A surface that mixes carboxylates with hydrophobic side chains poses an awkward problem: a binder has to cover the greasy parts without stripping water from charges it cannot compensate. That was the problem at this site on a TF-B3 domain-containing protein from Saliceae, and the binder was a nanobody of 116 residues. All structures and outcomes here came from prediction, and none from measurement.

The target sequence: MEIFNKQLTRVDIDRQLVLPNNTRREALPFQGTRDIVIPITFGHDGVEVDVHCSCTTRRIAFTRGWVEIARNLRFNAGDFVALRREDNGRYKMTVRSGCLSRRRERERSGKEDRSDDQVI

The starting nanobody: QVQLQESGGGLVQAGGSLRLSCVASGRTIRNNRMVWFRQAPGKERKFVAAISSRTIDYAESVKGRFTISRDNAKNTVHLQMNSLKPEDTAVYYCHSLNSILGTEYWGKGTQVTVSS

Backbone model:
Amino acid sequence: MEIFNKQLTRVDIDRQLVLPNNTRREALPFQGTRDIVIPITFGHDGVEVDVHCSCTTRRIAFTRGWVEIARNLRFNAGDFVALRREDNGRYKMTVRSGCLSRRRERERSGKEDRSDDQVI
Amino acid sequence: QVQLQESGGGLVQAGGSLRLSCVASGRTIRNNRMVWFRQAPGKERKFVAAISSRTIDYAESVKGRFTISRDNAKNTVHLQMNSLKPEDTAVYYCHSLNSILGTEYWGKGTQVTVSS
């Protein structure tokens, strides 16, 4: 089940990821609290990273941990991130390049490794 | 922070078996690359076995005798050591690598002693 899909802004990368207004909030594990830690799997290898998620009034954001992920995976403004909840209840994030040349290069080298964000 | 705790070491006669465990606390190690190293007295720390999401690797000296496995539900990695030899005597260390963050964690080690 897709929870959200967002095209990243510079602010999203540099500060925190503000989740879209159409985010499926019921799929997030808030249990009467406004701050949670979500283990999210990234990339092809399925490595998990803890992401802090904060909910205020009508805004949800990924806060602590997010900028380090974006930096280490070399996300760019214009890239698309999607969060899904898998059938086993785990959270997976995928990233797709907003640049056509990077996407085409990845598709051409499909036998190569996992680096869809090949700069990782 | 991740805390790694090894257990299952001890004294065993040659030809015997031991099962080592490495339990992580604090944070998930799901699909991290987990590695067993060993260090004999006066020697350098040597690779023994590794498990990642896709691969399992063994040092040639232990292949066929040792088996690495993972229990994600218990946040634990195991090393089943069969047909033990005196040369397997060492402190065995558990190591965790998160490839997204580049963070590494080491356990404190567990002693394995194989008598002839």

Numbering is sequential along each chain, with no antibody scheme. The starting design could not be placed reliably on the target, and it served as the initial running best.

Where the first candidate swapped N to G at position 31, in CDR1, predicted affinity was about preserved. Glycine removed an amide and loosened the backbone, but neither version docked convincingly, so there were no contacts to compare. The swap was dropped.

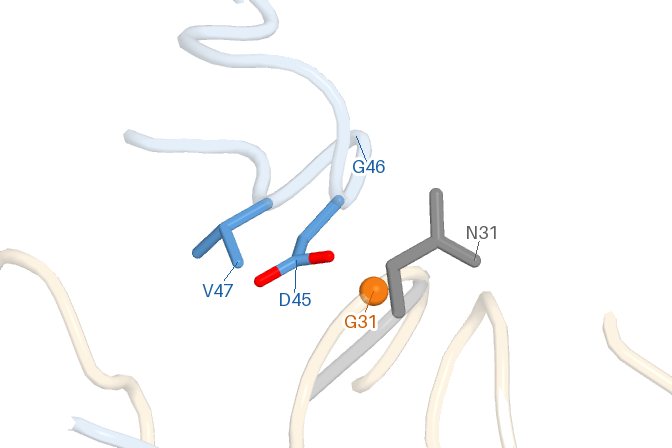
N to G at position 31 near target D45, G46 and V47, with the old side chain in gray, the new in orange and target residues in blue. Throughout, dashed lines are the polar contacts of just the one model drawn; the text follows the consensus of the predictions, so the two can differ.

The next candidate modeled S to F at position 99, in CDR3, and it appeared to impair binding. A small hydroxyl gave way to a bulky ring, but with the placement still uncertain, no contact could explain the loss.

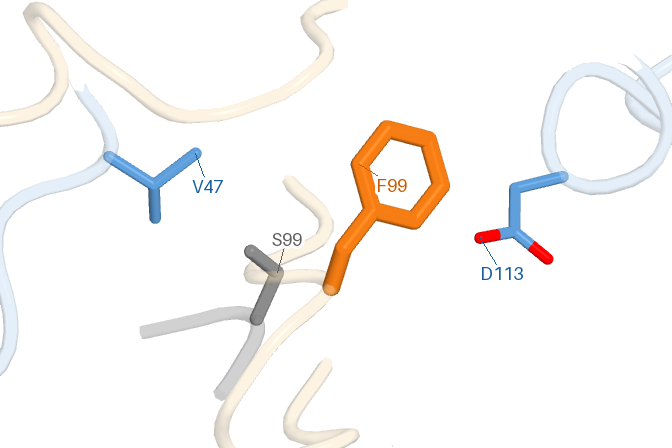
S to F at position 99, with target V47 and D113.

The swap of R to K at position 54, in CDR2, was roughly neutral for predicted affinity. It kept the positive charge and left the binding mode unresolved, so the starting design stayed.

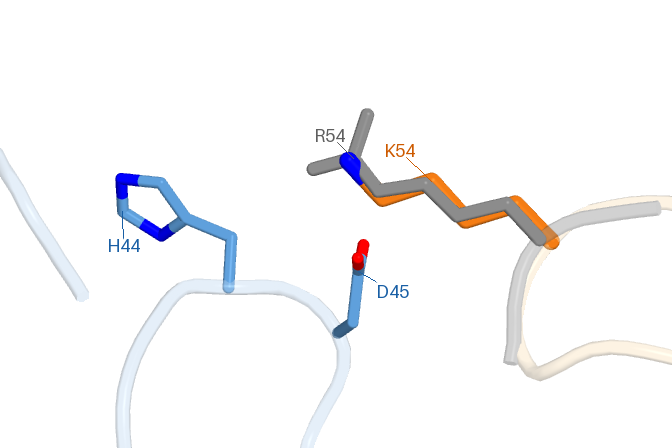
R to K at position 54, with target H44 and D45.

The candidate with S to N at position 53, in CDR2, and N to Q at position 98, in CDR3, was predicted to be a weaker binder than the running best. Both swaps lengthened polar side chains. Without a trustworthy complex, I could not assign the loss to either.

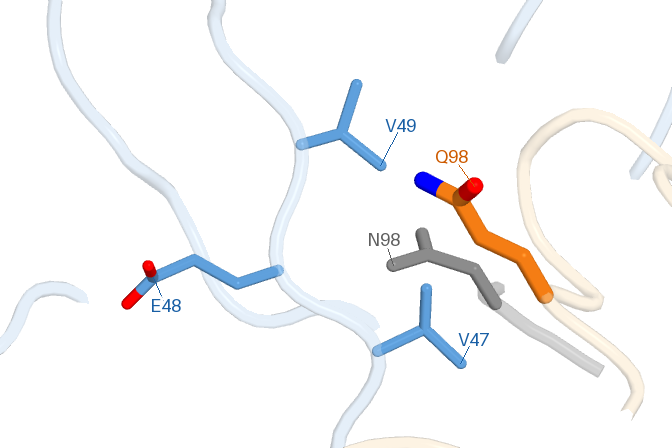
N to Q at position 98, with target V47, E48 and V49 and the old binder superposed on the new pose.

Next came I to V at position 100 with G to K at position 102, both in CDR3; computed binding was enhanced. For the first time the nanobody took up a well-defined position. Its V100 sat against target V47, V49, I69 and L73 and made a backbone hydrogen bond to target N72, against which the binder's K102 also rested. Valine may have fitted this hydrophobic patch better, or replacing glycine may have steadied the loop. The swaps were not separated, and both went into the running best.

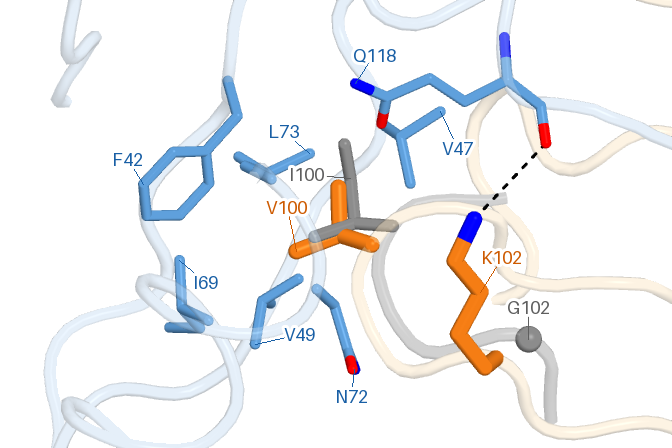
I to V at position 100 and G to K at position 102, with target F42, V47, V49, I69, N72 and L73.

Relative to the running best, S to T at position 52, in CDR2, made the nanobody a far better predicted binder. Serine had made no consistent contact, whereas threonine lay against target G46, and the pose shifted. In CDR1, the binder's T28 and R30 left target E48, and N31 settled against it, pairing backbone to backbone. R30 also exchanged the repulsive neighborhood of target R90 for a salt bridge to target D50. The gain probably owed more to this rearrangement than to burial of the added methyl alone. The swap was carried forward.

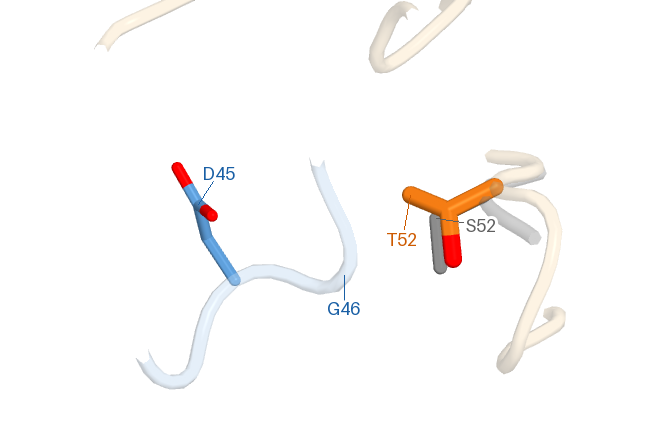
S to T at position 52, with target D45 and G46 and the old binder superposed on the new pose.

Where CDR1 took R to Y at position 30 and R to W at position 33, predicted affinity fell steeply. The binder's R30 had paired with target D50, while its R33 had only grazed target D45 and V47. With the aromatics, the defined pose disappeared. Removing positive charge beside an acidic surface was a plausible cause, though added bulk could also have mattered.

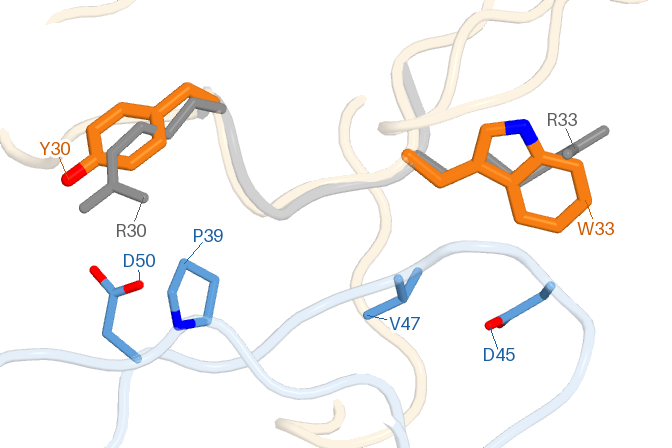
R to Y at position 30 and R to W at position 33, superposed on the earlier pose, with target P39, D45, V47 and D50.

Another candidate modeled S to R at position 99, and it appeared to impair binding severely. Serine had hydrogen-bonded to target D45. Arginine might seem a natural partner for that carboxylate, yet it only brushed D45 and V47, and the binder's R54 lost its packing against target R90. The spacing seemed to suit a short donor.

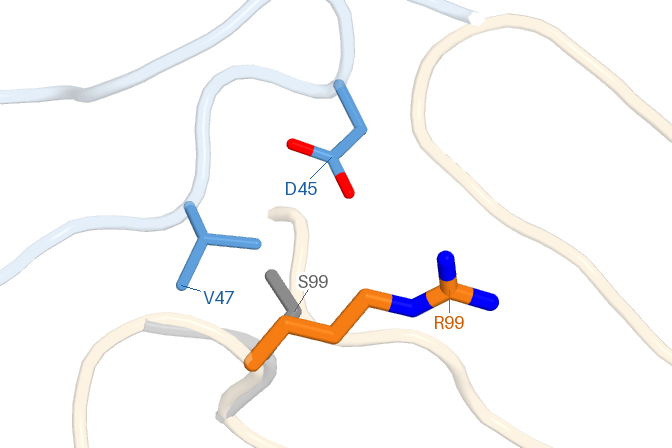
S to R at position 99, with target D45 and V47.

Swapping L to V at position 97 and N to R at position 98, in CDR3, sharply reduced predicted affinity. The binder's L97 had hardly reached target V47, but its N98 had lain against that valine and hydrogen-bonded to the backbone of target E48. The candidate had no reliable placement. I suspected the loss of the compact amide, although the paired swaps could not establish that.

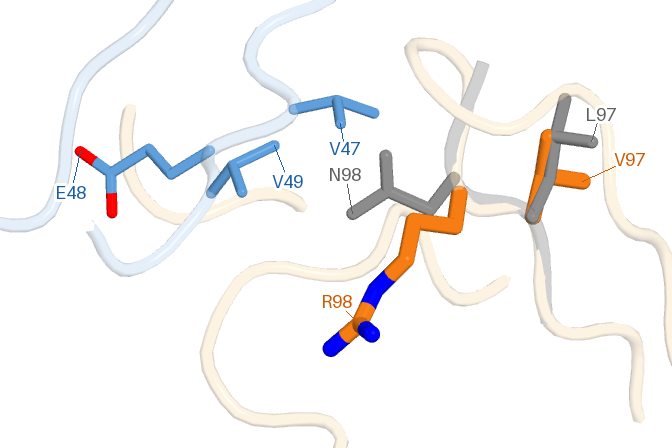
L to V at position 97 and N to R at position 98, superposed on the earlier pose, with target V47, E48 and V49.

The candidate with L to F at position 101, in CDR3, was computed to be a much weaker binder than the running best. The ring kept leucine's contacts with target V49 and E68 and even reached I69. However, binder positions 100 and 101 lost their backbone hydrogen bonds to target N72, and the binder's N98 let go of target V47 and E48. Making room for the ring apparently pushed the loop out of register.

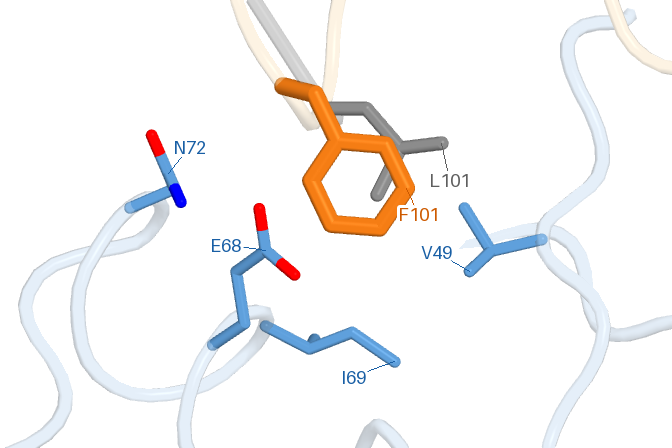
L to F at position 101, with target V49, E68, I69 and N72.

Then came S to P at position 53; modeled binding was enhanced. Serine's hydrogen bond to target E48 gave way to packing by the proline ring, while the backbone hydrogen bond to target R90 survived. Next door, the binder's T52 gained a hydrogen bond to the backbone of target G46. Proline restricts backbone rotation and may have held CDR2 in a suitable shape. This candidate became the running best.

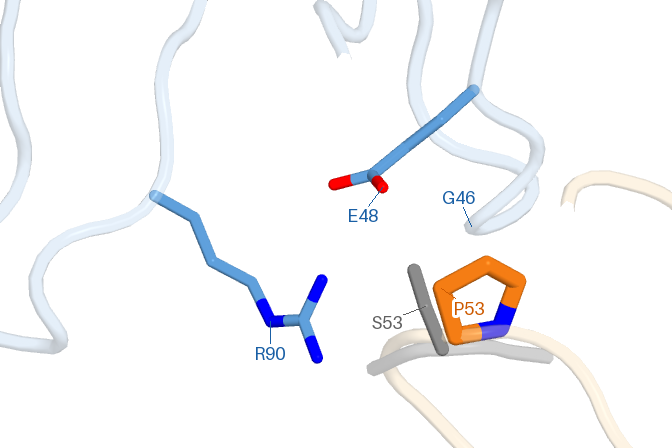
S to P at position 53, with target G46, E48 and R90.

Relative to the running best, L to A at position 97 gave a roughly equivalent predicted binder. Either residue only skimmed target V47, so leucine's bulk seemed to add little to the interface. The running best kept L97.

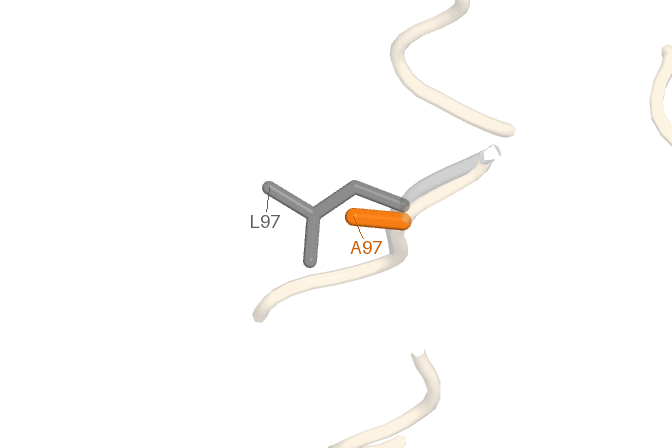
L to A at position 97, with no target residue near enough to draw.

Where R to K at position 54 was combined with K to E at position 102, expected affinity dropped a long way. The binder's R54 had packed against target T41, G46 and R90, formed salt bridges with E48 and E86, and hydrogen-bonded to the backbone of Y91. Its K102 had leaned on target N72. The candidate no longer docked convincingly. Lysine cannot reproduce the flat spread of donors on a guanidinium, and glutamate brought negative charge toward an acidic site, so either swap could have done the damage.

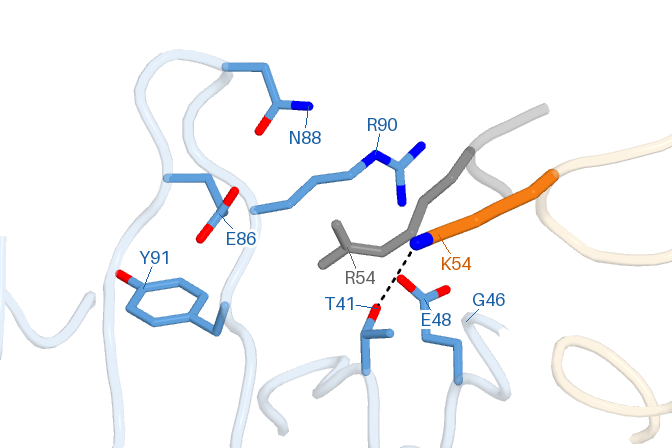
R to K at position 54, with target T41, G46, E48, E86, R90 and Y91.

S to F at position 99 was modeled again, now on the current running best, and it appeared to impair binding greatly. Phenylalanine could not supply serine's hydrogen bond to target D45, and the pose became uncertain. As with arginine, a large side chain seemed a poor match for this spot.

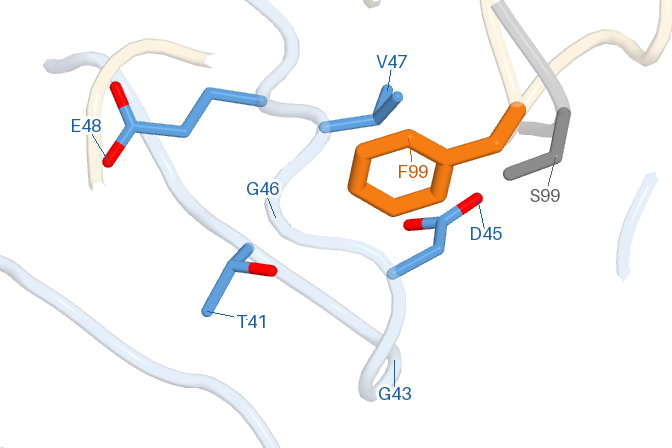
S to F at position 99, superposed on the earlier pose, with target D45, G46, V47 and E48.

The swap of L to S at position 101 heavily reduced computed affinity. Leucine had covered target V49 and E68, and with serine no dependable complex remained. Given the phenylalanine result, I inferred that this position needed hydrophobic bulk of a particular size and shape.

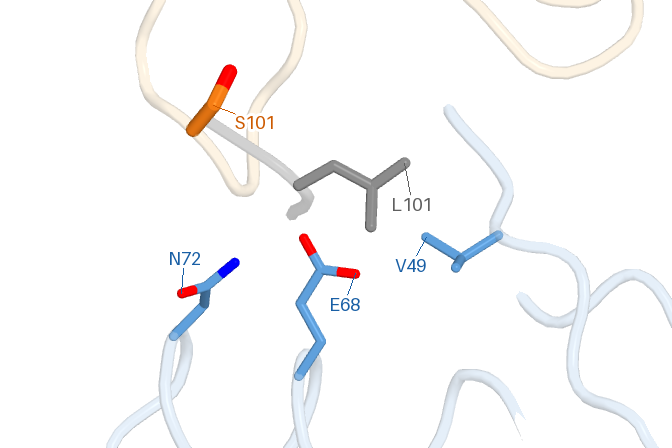
L to S at position 101, superposed on the earlier pose, with target V49, E68 and N72.

The candidate with N to F at position 31 and R to Y at position 54 was predicted to bind far more weakly than the running best. The binder's N31 had paired with the backbone of target E48 and hydrogen-bonded to D50, while its R54 had bridged target E48 and E86. The aromatics could not be expected to replace that side-chain chemistry, and the nanobody lost its defined position. Neither swap could be blamed alone.

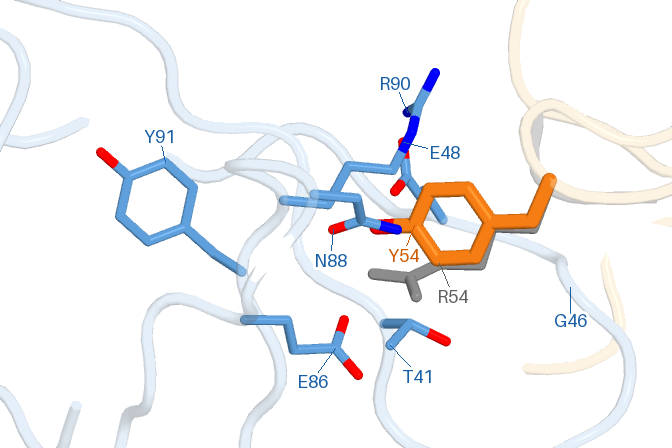
R to Y at position 54, superposed on the earlier pose, with target T41, G46, E48, E86, R90 and Y91.

The best design overall carried S to T at position 52, S to P at position 53, I to V at position 100 and G to K at position 102. It had a confidently modeled interface and was predicted to bind far better than the start.

Its sequence: QVQLQESGGGLVQAGGSLRLSCVASGRTIRNNRMVWFRQAPGKERKFVAAITPRTIDYAESVKGRFTISRDNAKNTVHLQMNSLKPEDTAVYYCHSLNSVLKTEYWGKGTQVTVSS

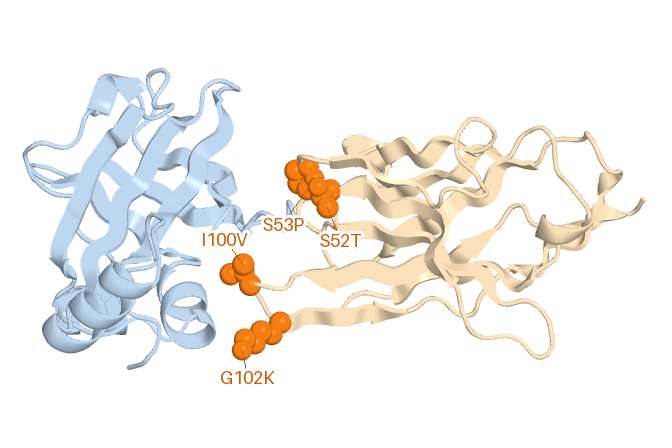
The whole final complex, with the target in pale blue, the binder in pale orange and side chains that differ from the start as orange spheres.

On the hydrophobic part of this target, the predictions favored modest aliphatic side chains in CDR3: V100 against target F42, V49, I69 and L73, and L101 against target V49 and E68, with K102 alongside target N72. Short polar residues suited the approach to that patch, with N98 reaching the backbone of target E48 and S99 reaching target D45. In CDR2 they favored compact T52 and P53 against target G46 and E48. The best model also met the target's carboxylates with R54 at E48 and E86, and with R30 and N31 at D50, although the losses at those binder positions, and at 98, all came from paired swaps.

Position 97 tolerated trimming. What the predictions disfavored was bulk at 99, a ring or a small polar residue at 101, and combinations that replaced the side chains engaging the target's acids.